The target is Gp276, with this sequence: MNLNHECLKDLSDGNEIGNVIFLDIDGVLNNMRCMKFGEHMDIECARHLRRIVNHANCDIVISSTWRIGNSTHNLREIFYPWGLYRIIGKTCTNFPHSTGMRGDEIKAWIDTFGCKNYLILDDDTDMLSSQKEHFIKTDGFVGLTEEQSTYAIRNVFGVTTPFCPECNGYGRVNDYDKCGTCNGKILRL

The starting design is a 67-residue minibinder: QSEFQKEAFKFYVRKLIKELEEGLKDPKKRKEYEKLIKELKELEEDGKYDFDKLYKIYEEYKEVLNQ

Folding the sequences together gives this model.
Amino acid sequence: MNLNHECLKDLSDGNEIGNVIFLDIDGVLNNMRCMKFGEHMDIECARHLRRIVNHANCDIVISSTWRIGNSTHNLREIFYPWGLYRIIGKTCTNFPHSTGMRGDEIKAWIDTFGCKNYLILDDDTDMLSSQKEHFIKTDGFVGLTEEQSTYAIRNVFGVTTPFCPECNGYGRVNDYDKCGTCNGKILRL
Amino acid sequence: QSEFQKEAFKFYVRKLIKELEEGLKDPKKRKEYEKLIKELKELEEDGKYDFDKLYKIYEEYKEVLNQ
Repeated sequence: MNLNHECLKDLSDGNEIGNVIFLDIDGVLNNMRCMKFGEHMDIECARHLRRIVNHANCDIVISSTWRIGNSTHNLREIFYPWGLYRIIGKTCTNFPHSTGMRGDEIKAWIDTFGCKNYLILDDDTDMLSSQKEHFIKTDGFVGLTEEQSTYAIRNVFGVTTPFCPECNGYGRVNDYDKCGTCNGKILRL
Repeated sequence: QSEFQKEAFKFYVRKLIKELEEGLKDPKKRKEYEKLIKELKELEEDGKYDFDKLYKIYEEYKEVLNQ
């Protein structure tokens, strides 16, 4: 059904959407540990997300409560320092026939814009049964893990390219240095 | 502790209580989960915002869950 203007995809017309990650923030990119120390985000969780994005060539659609009151432009600015460069939109709230489920919001986005394949990252269970094979539920006390990023790459997106044995497919050994073995080949920026 | 940290503490205490309450559906683990819920409610009420104690209760929950 019709979505408000804040839900529209920010990409130029004519480009077909490929793989998409519907991304929650709280309990996915942050956790109890980082918040104990007064930090809103956990860089390790963000690195696991970037690993998925790089291997599966994903765009990101924000499904988090962070999207409420924030334009897609604002969301890009907020999350850019954490390496989330590929935010193309956000899901809508309050559309006809909504049950209040986040799964309905995600379905409405996909029905409107399409995608080749998709992943849902969320620490809550508020998804449709039809979305079960696309859903990775994080533990909100920990956030997104390396194991979950591997599962996303291999089992949701079906990418079988071997991981570099030195960096385990991250492409970097720290924030400044590309992996010397694979020379950061997977990095897409 | 900042106001942000205090709010995060409250959020995670309540989140863990909610997860444990869902776990009460498993009769084999119900007694242990009821104990942890009681500890969490006491932790919330004492007003100390003790993240280390919250972490210990979370670890006990995960140990029971994985059995």

All structures here are computer models, and every effect on binding is predicted from them, not measured.

## Design 1: Ala8

The predicted result of changing binder Ala8 to Phe is a setback. In helix 1, alanine rests against target Met35. The ring also reaches target Asn31 and Met32, but binder Tyr12 loses its Asn31 contact and its hydrogen bond to the Met32 backbone. New hydrogen bonds form, yet crowding of Tyr12 may outweigh them. The starting design remains the parent sequence.

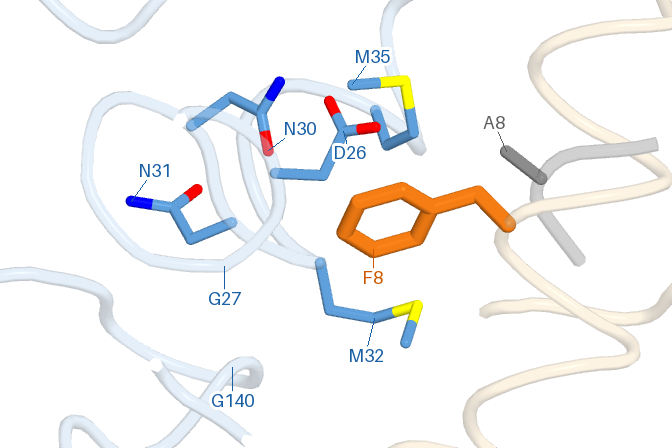
Ala8 to Phe, with the old side chain gray, the new one orange, and target residues including Asn31, Met32 and Met35 blue. The close-ups each come from a single predicted structure, whose polar contacts are dashed; only those that persist from model to model count as bonds in the text.

## Design 2: Phe4

With Phe4 to Ile, the modelled complex seems more loosely bound. This helix 1 ring lies across target Met35, Gly38, Glu39 and His40, whereas isoleucine reaches only His40. A smaller, branched side chain apparently cannot cover the patch.

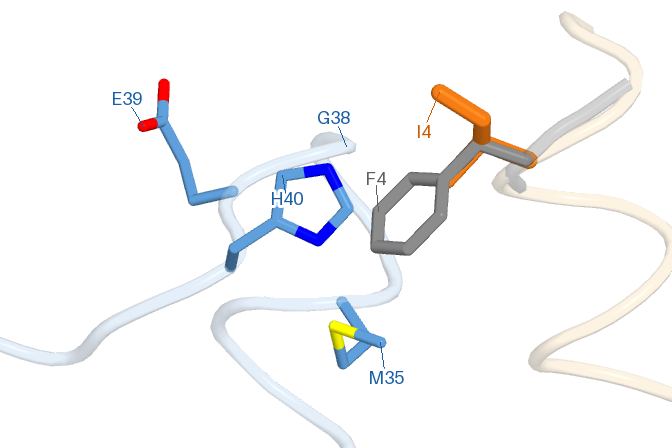
Phe4 to Ile beside target Met35, Gly38, Glu39 and His40.

## Design 3: Ala8

Relative to the parent sequence, Ala8 to Gly is predicted to bind about the same. Glycine only grazes target Met35, while binder Phe51 gains contact with it. Alanine's methyl group thus seems dispensable, though the parent sequence keeps it.

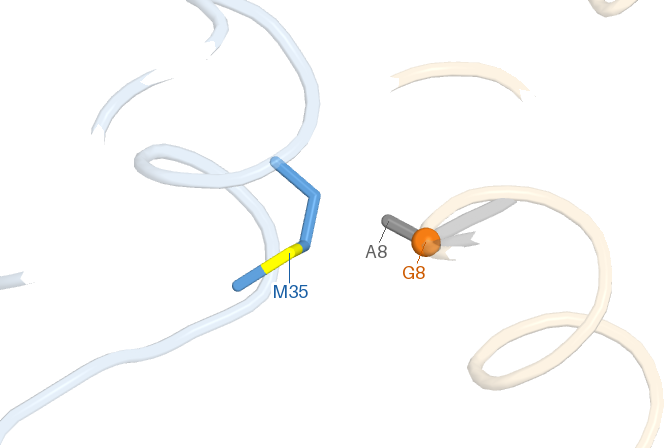
Ala8 to Gly beside target Met35.

## Design 4: Lys15 and Tyr55

The computed effect of Lys15 to Arg with Tyr55 to His is detrimental. In helix 1, arginine keeps the salt bridge to target Asp123 and adds one to Asp124, but gives up lysine's contact with Gly140 and Phe141. In helix 3, histidine still meets target Met32, while binder Leu54 shifts from Met32 to Phe141. Either change could be responsible.

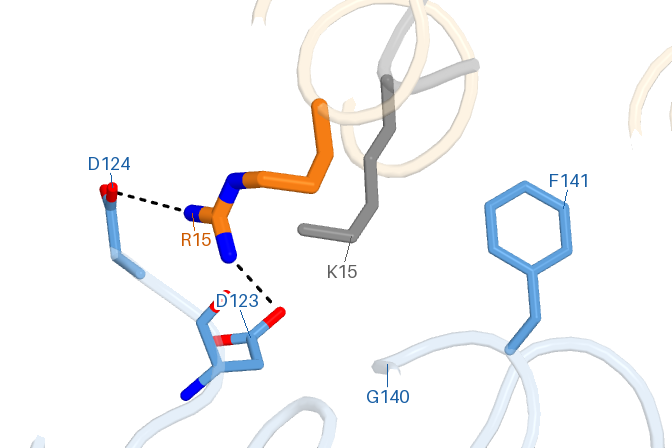
Lys15 to Arg near target Asp123, Asp124, Gly140 and Phe141.

## Design 5: Glu59

My read on Glu59 to Asp is a predicted gain in affinity. This helix 3 side chain shortens but keeps its negative charge. Neither version touches the target consistently, so the contacts do not explain the gain. This design becomes the parent sequence.

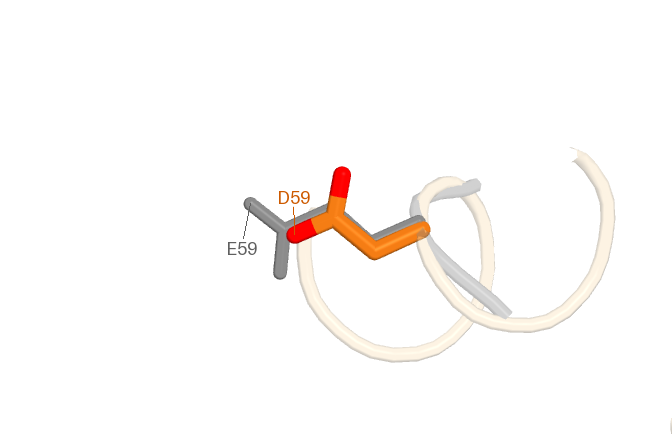
Glu59 to Asp, with no target residue close enough to draw.

## Design 6: Tyr12 and Tyr55

Tyr12 to Phe with Tyr55 to Arg, versus the parent sequence, is predicted to be weaker. In helix 1, phenylalanine keeps the contacts with target Asn31, Met32, Met35 and Phe141, but lacks the hydroxyl that bonds to the Met32 backbone. Binder Tyr55 in this parent touches target Arg33 and bonds to its backbone; arginine loses both interactions, perhaps through charge repulsion. The two effects cannot be separated.

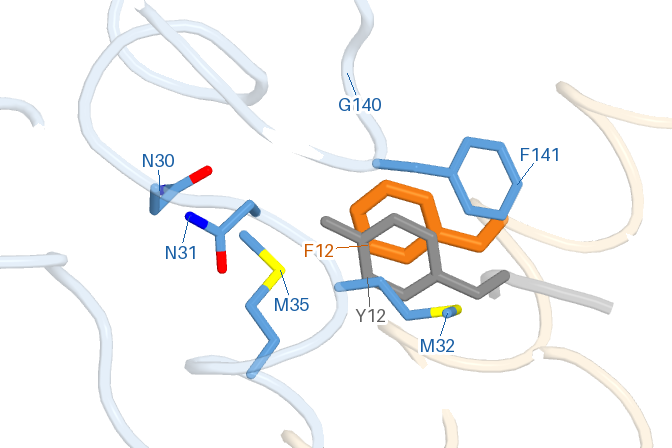
Tyr12 to Phe among target Asn31, Met32, Met35 and Phe141.

## Design 7: Tyr55 and Lys62

For Tyr55 to Ile with Lys62 to Gln, the prediction is an improvement. Isoleucine stays against target Met32 and Arg33 without the backbone hydrogen bond. Further along helix 3, glutamine gives up lysine's salt bridge to target Asp139, while binder Asp59 gains one to Arg33. Compact hydrophobic packing may help, but neither change is tested alone. Both join the parent sequence.

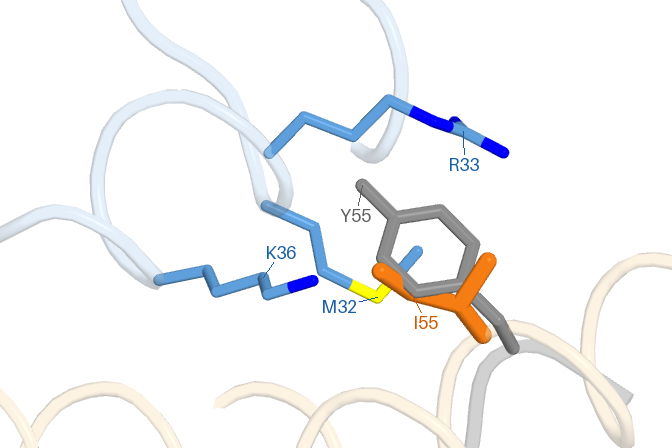
Tyr55 to Ile beside target Met32, Arg33 and Lys36.

## Design 8: Leu16 and Glu19

With Leu16 to Phe and Glu19 to Asp, both in helix 1, the modelled complex seems less tightly bound. Phenylalanine meets target Phe141 as leucine does, and aspartate removes a close approach of like charges at target Asp139. However, binder Lys15 loses its Asp123 salt bridge and Gly140 contact, which may cost more than that relief gains.

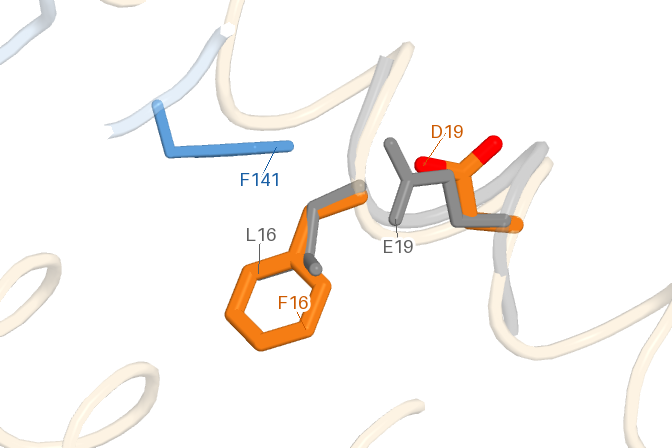
Leu16 to Phe and Glu19 to Asp near target Phe141.

## Design 9: Phe51

Relative to the parent sequence, Phe51 to Leu is expected to bind far worse. The helix 3 ring spans target Met32 and Lys36. Leucine keeps only Lys36, and binder Tyr12 loses touch with target Met35. Hydrophobicity alone seems insufficient here; the ring's reach and shape probably matter.

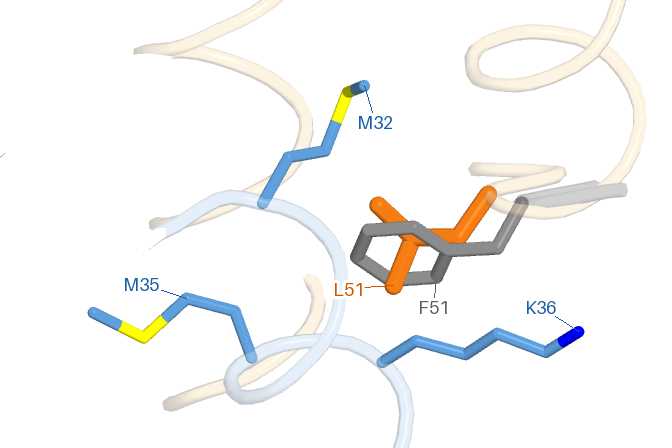
Phe51 to Leu beside target Met32, Met35 and Lys36.

## Design 10: Leu16

The predicted effect of Leu16 to Ala on binding is unfavorable. Alanine still touches target Phe141, and binder Tyr12 gains a hydrogen bond to the target's Gly140 backbone. A contact can persist yet shrink: a methyl group probably buries less of the ring than leucine does.

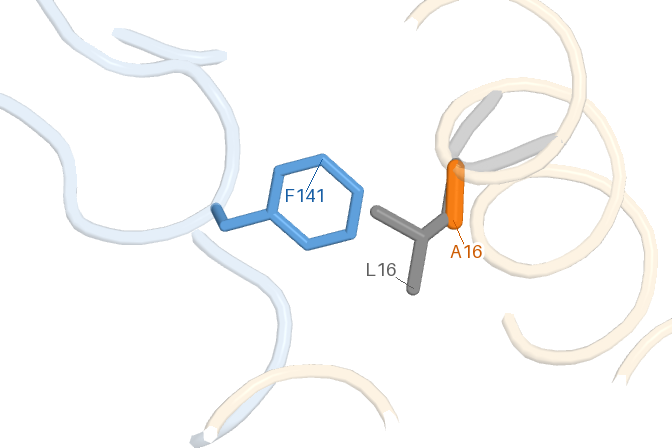
Leu16 to Ala beside target Phe141.

## Design 11: Ser2

I read Ser2 to Thr as making no real difference to predicted affinity. Neither residue at this loop position has a lasting target contact. Binder Asp59 loses its salt bridge to target Arg33, suggesting that this pairing is not essential. The change is not kept.

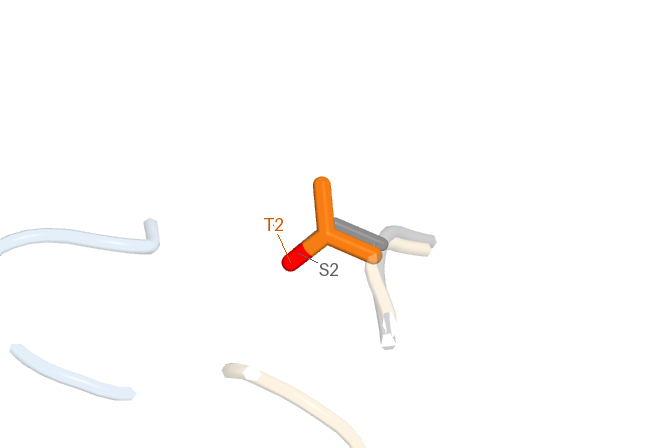
Ser2 to Thr, with no target residue within drawing range.

## Design 12: Phe51 and Tyr58

Against the parent sequence, Phe51 to Asp with Tyr58 to Ile is computed to be far weaker. The binder sits differently, with aspartate leaving target Met32 and Lys36 to hydrogen-bond with His40. At binder position 58 in helix 3, isoleucine meets Met32 and Lys36, losing tyrosine's contacts with target Phe141 and Val142 and its hydrogen bond to Asp139. Removing both rings plausibly unseats the helix.

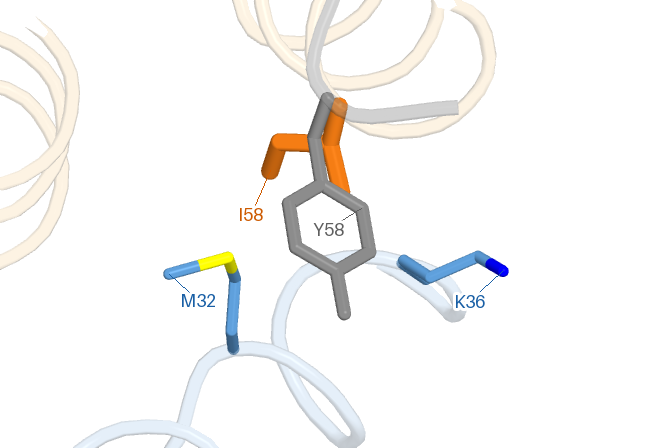
Tyr58 to Ile near target Met32 and Lys36, with the old binder laid onto the new pose.

## Design 13: Lys53

In summary, Lys53 to Glu is a neutral change in the prediction. Neither side chain at this helix 3 position engages the target steadily, which probably explains why reversing the charge is tolerated. The parent sequence keeps lysine.

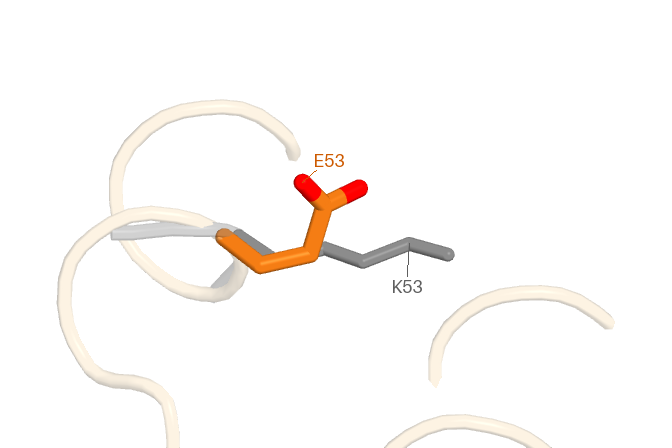
Lys53 to Glu, with no target residue near enough to show.

## Design 14: Lys15 and Ile55

With Lys15 to Trp and Ile55 to Gln, the modelled complex seems more loosely held. Tryptophan lies along target Asp139, Gly140 and Phe141 and hydrogen-bonds to Asp123, but cannot form lysine's salt bridge. Glutamine loses contact with target Arg33, and binder Tyr12 trades its Met32 backbone bond for bonds to target Asn30 and Asn31. The new contacts apparently fail to offset the losses, though neither change is isolated.

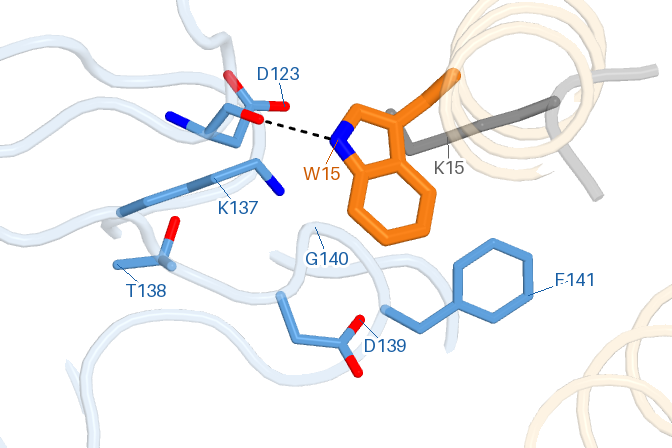
Lys15 to Trp near target Asp123, Asp139, Gly140 and Phe141.

## Design 15: Phe51 and Leu54

Relative to the parent sequence, Phe51 to Leu with Leu54 to Ala is predicted to bind far worse. Both original helix 3 residues cover target Met32. Now Leu51 meets target Met35 instead, Ala54 only brushes Met32, and binder Phe4 and Gln5 also lose contacts. Since Phe51 to Leu is very costly alone, alanine's share is unclear.

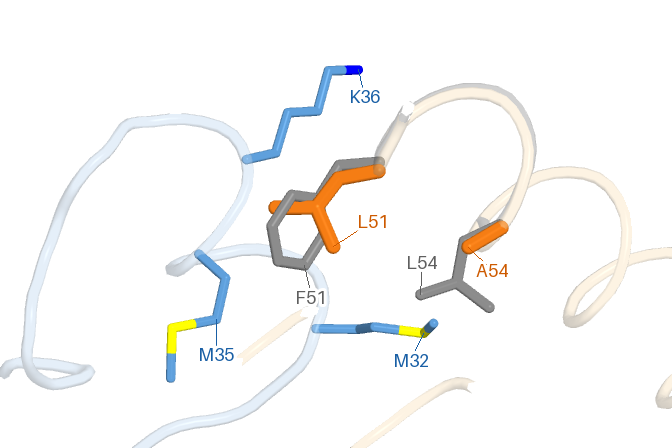
Phe51 to Leu and Leu54 to Ala near target Met32, Met35 and Lys36, with the old binder laid onto the new pose.

## Design 16: Phe4 and Tyr12

The computed effect of Phe4 to Gln with Tyr12 to Ile is strongly detrimental. Glutamine retains only target His40, adding a hydrogen bond to it. Isoleucine keeps target Met32 and Phe141 but loses Asn31, Met35 and the backbone hydrogen bond. Both positions let go of Met35, which may contribute to the large loss.

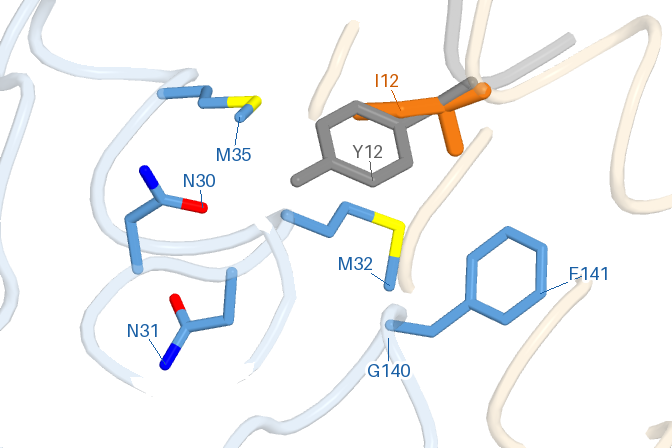
Tyr12 to Ile among target Asn31, Met32, Met35 and Phe141.

## What the predictions favor

The best overall is design 7, which carries Tyr55 to Ile, Glu59 to Asp and Lys62 to Gln and is predicted to bind far better than the start: QSEFQKEAFKFYVRKLIKELEEGLKDPKKRKEYEKLIKELKELEEDGKYDFDKLIKIYDEYQEVLNQ

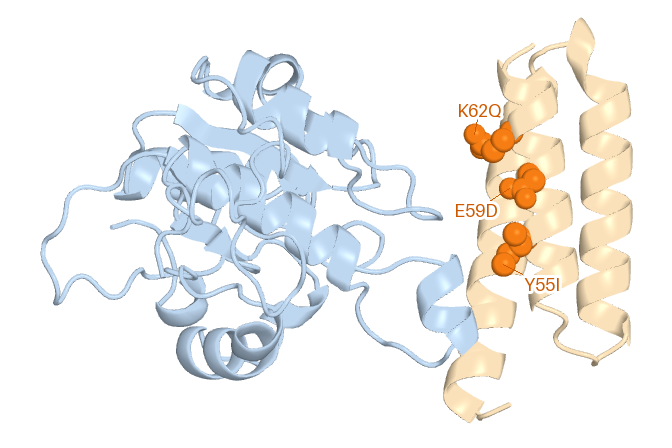
The final complex, with the target pale blue, the binder pale orange and the side chains that differ from the start as orange spheres.

The predictions favor a binder that covers target Met32, Met35 and Phe141 with hydrophobic side chains. The clearest evidence supports aromatic rings at binder positions 4 and 51, and leucine over alanine at 16. Binder Tyr12 and Tyr58 combine packing with hydrogen bonds, Leu54 covers Met32, and Lys15 pairs with target Asp123, although these are tested only in paired changes. On helix 3, the models prefer Asp59, and Ile55 together with Gln62.

They argue against shrinking the interface rings, placing a bulky ring at binder position 8, or trading established packing for extra polar contacts. The changes tried at binder positions 2 and 53, which lack steady target contacts, make little predicted difference.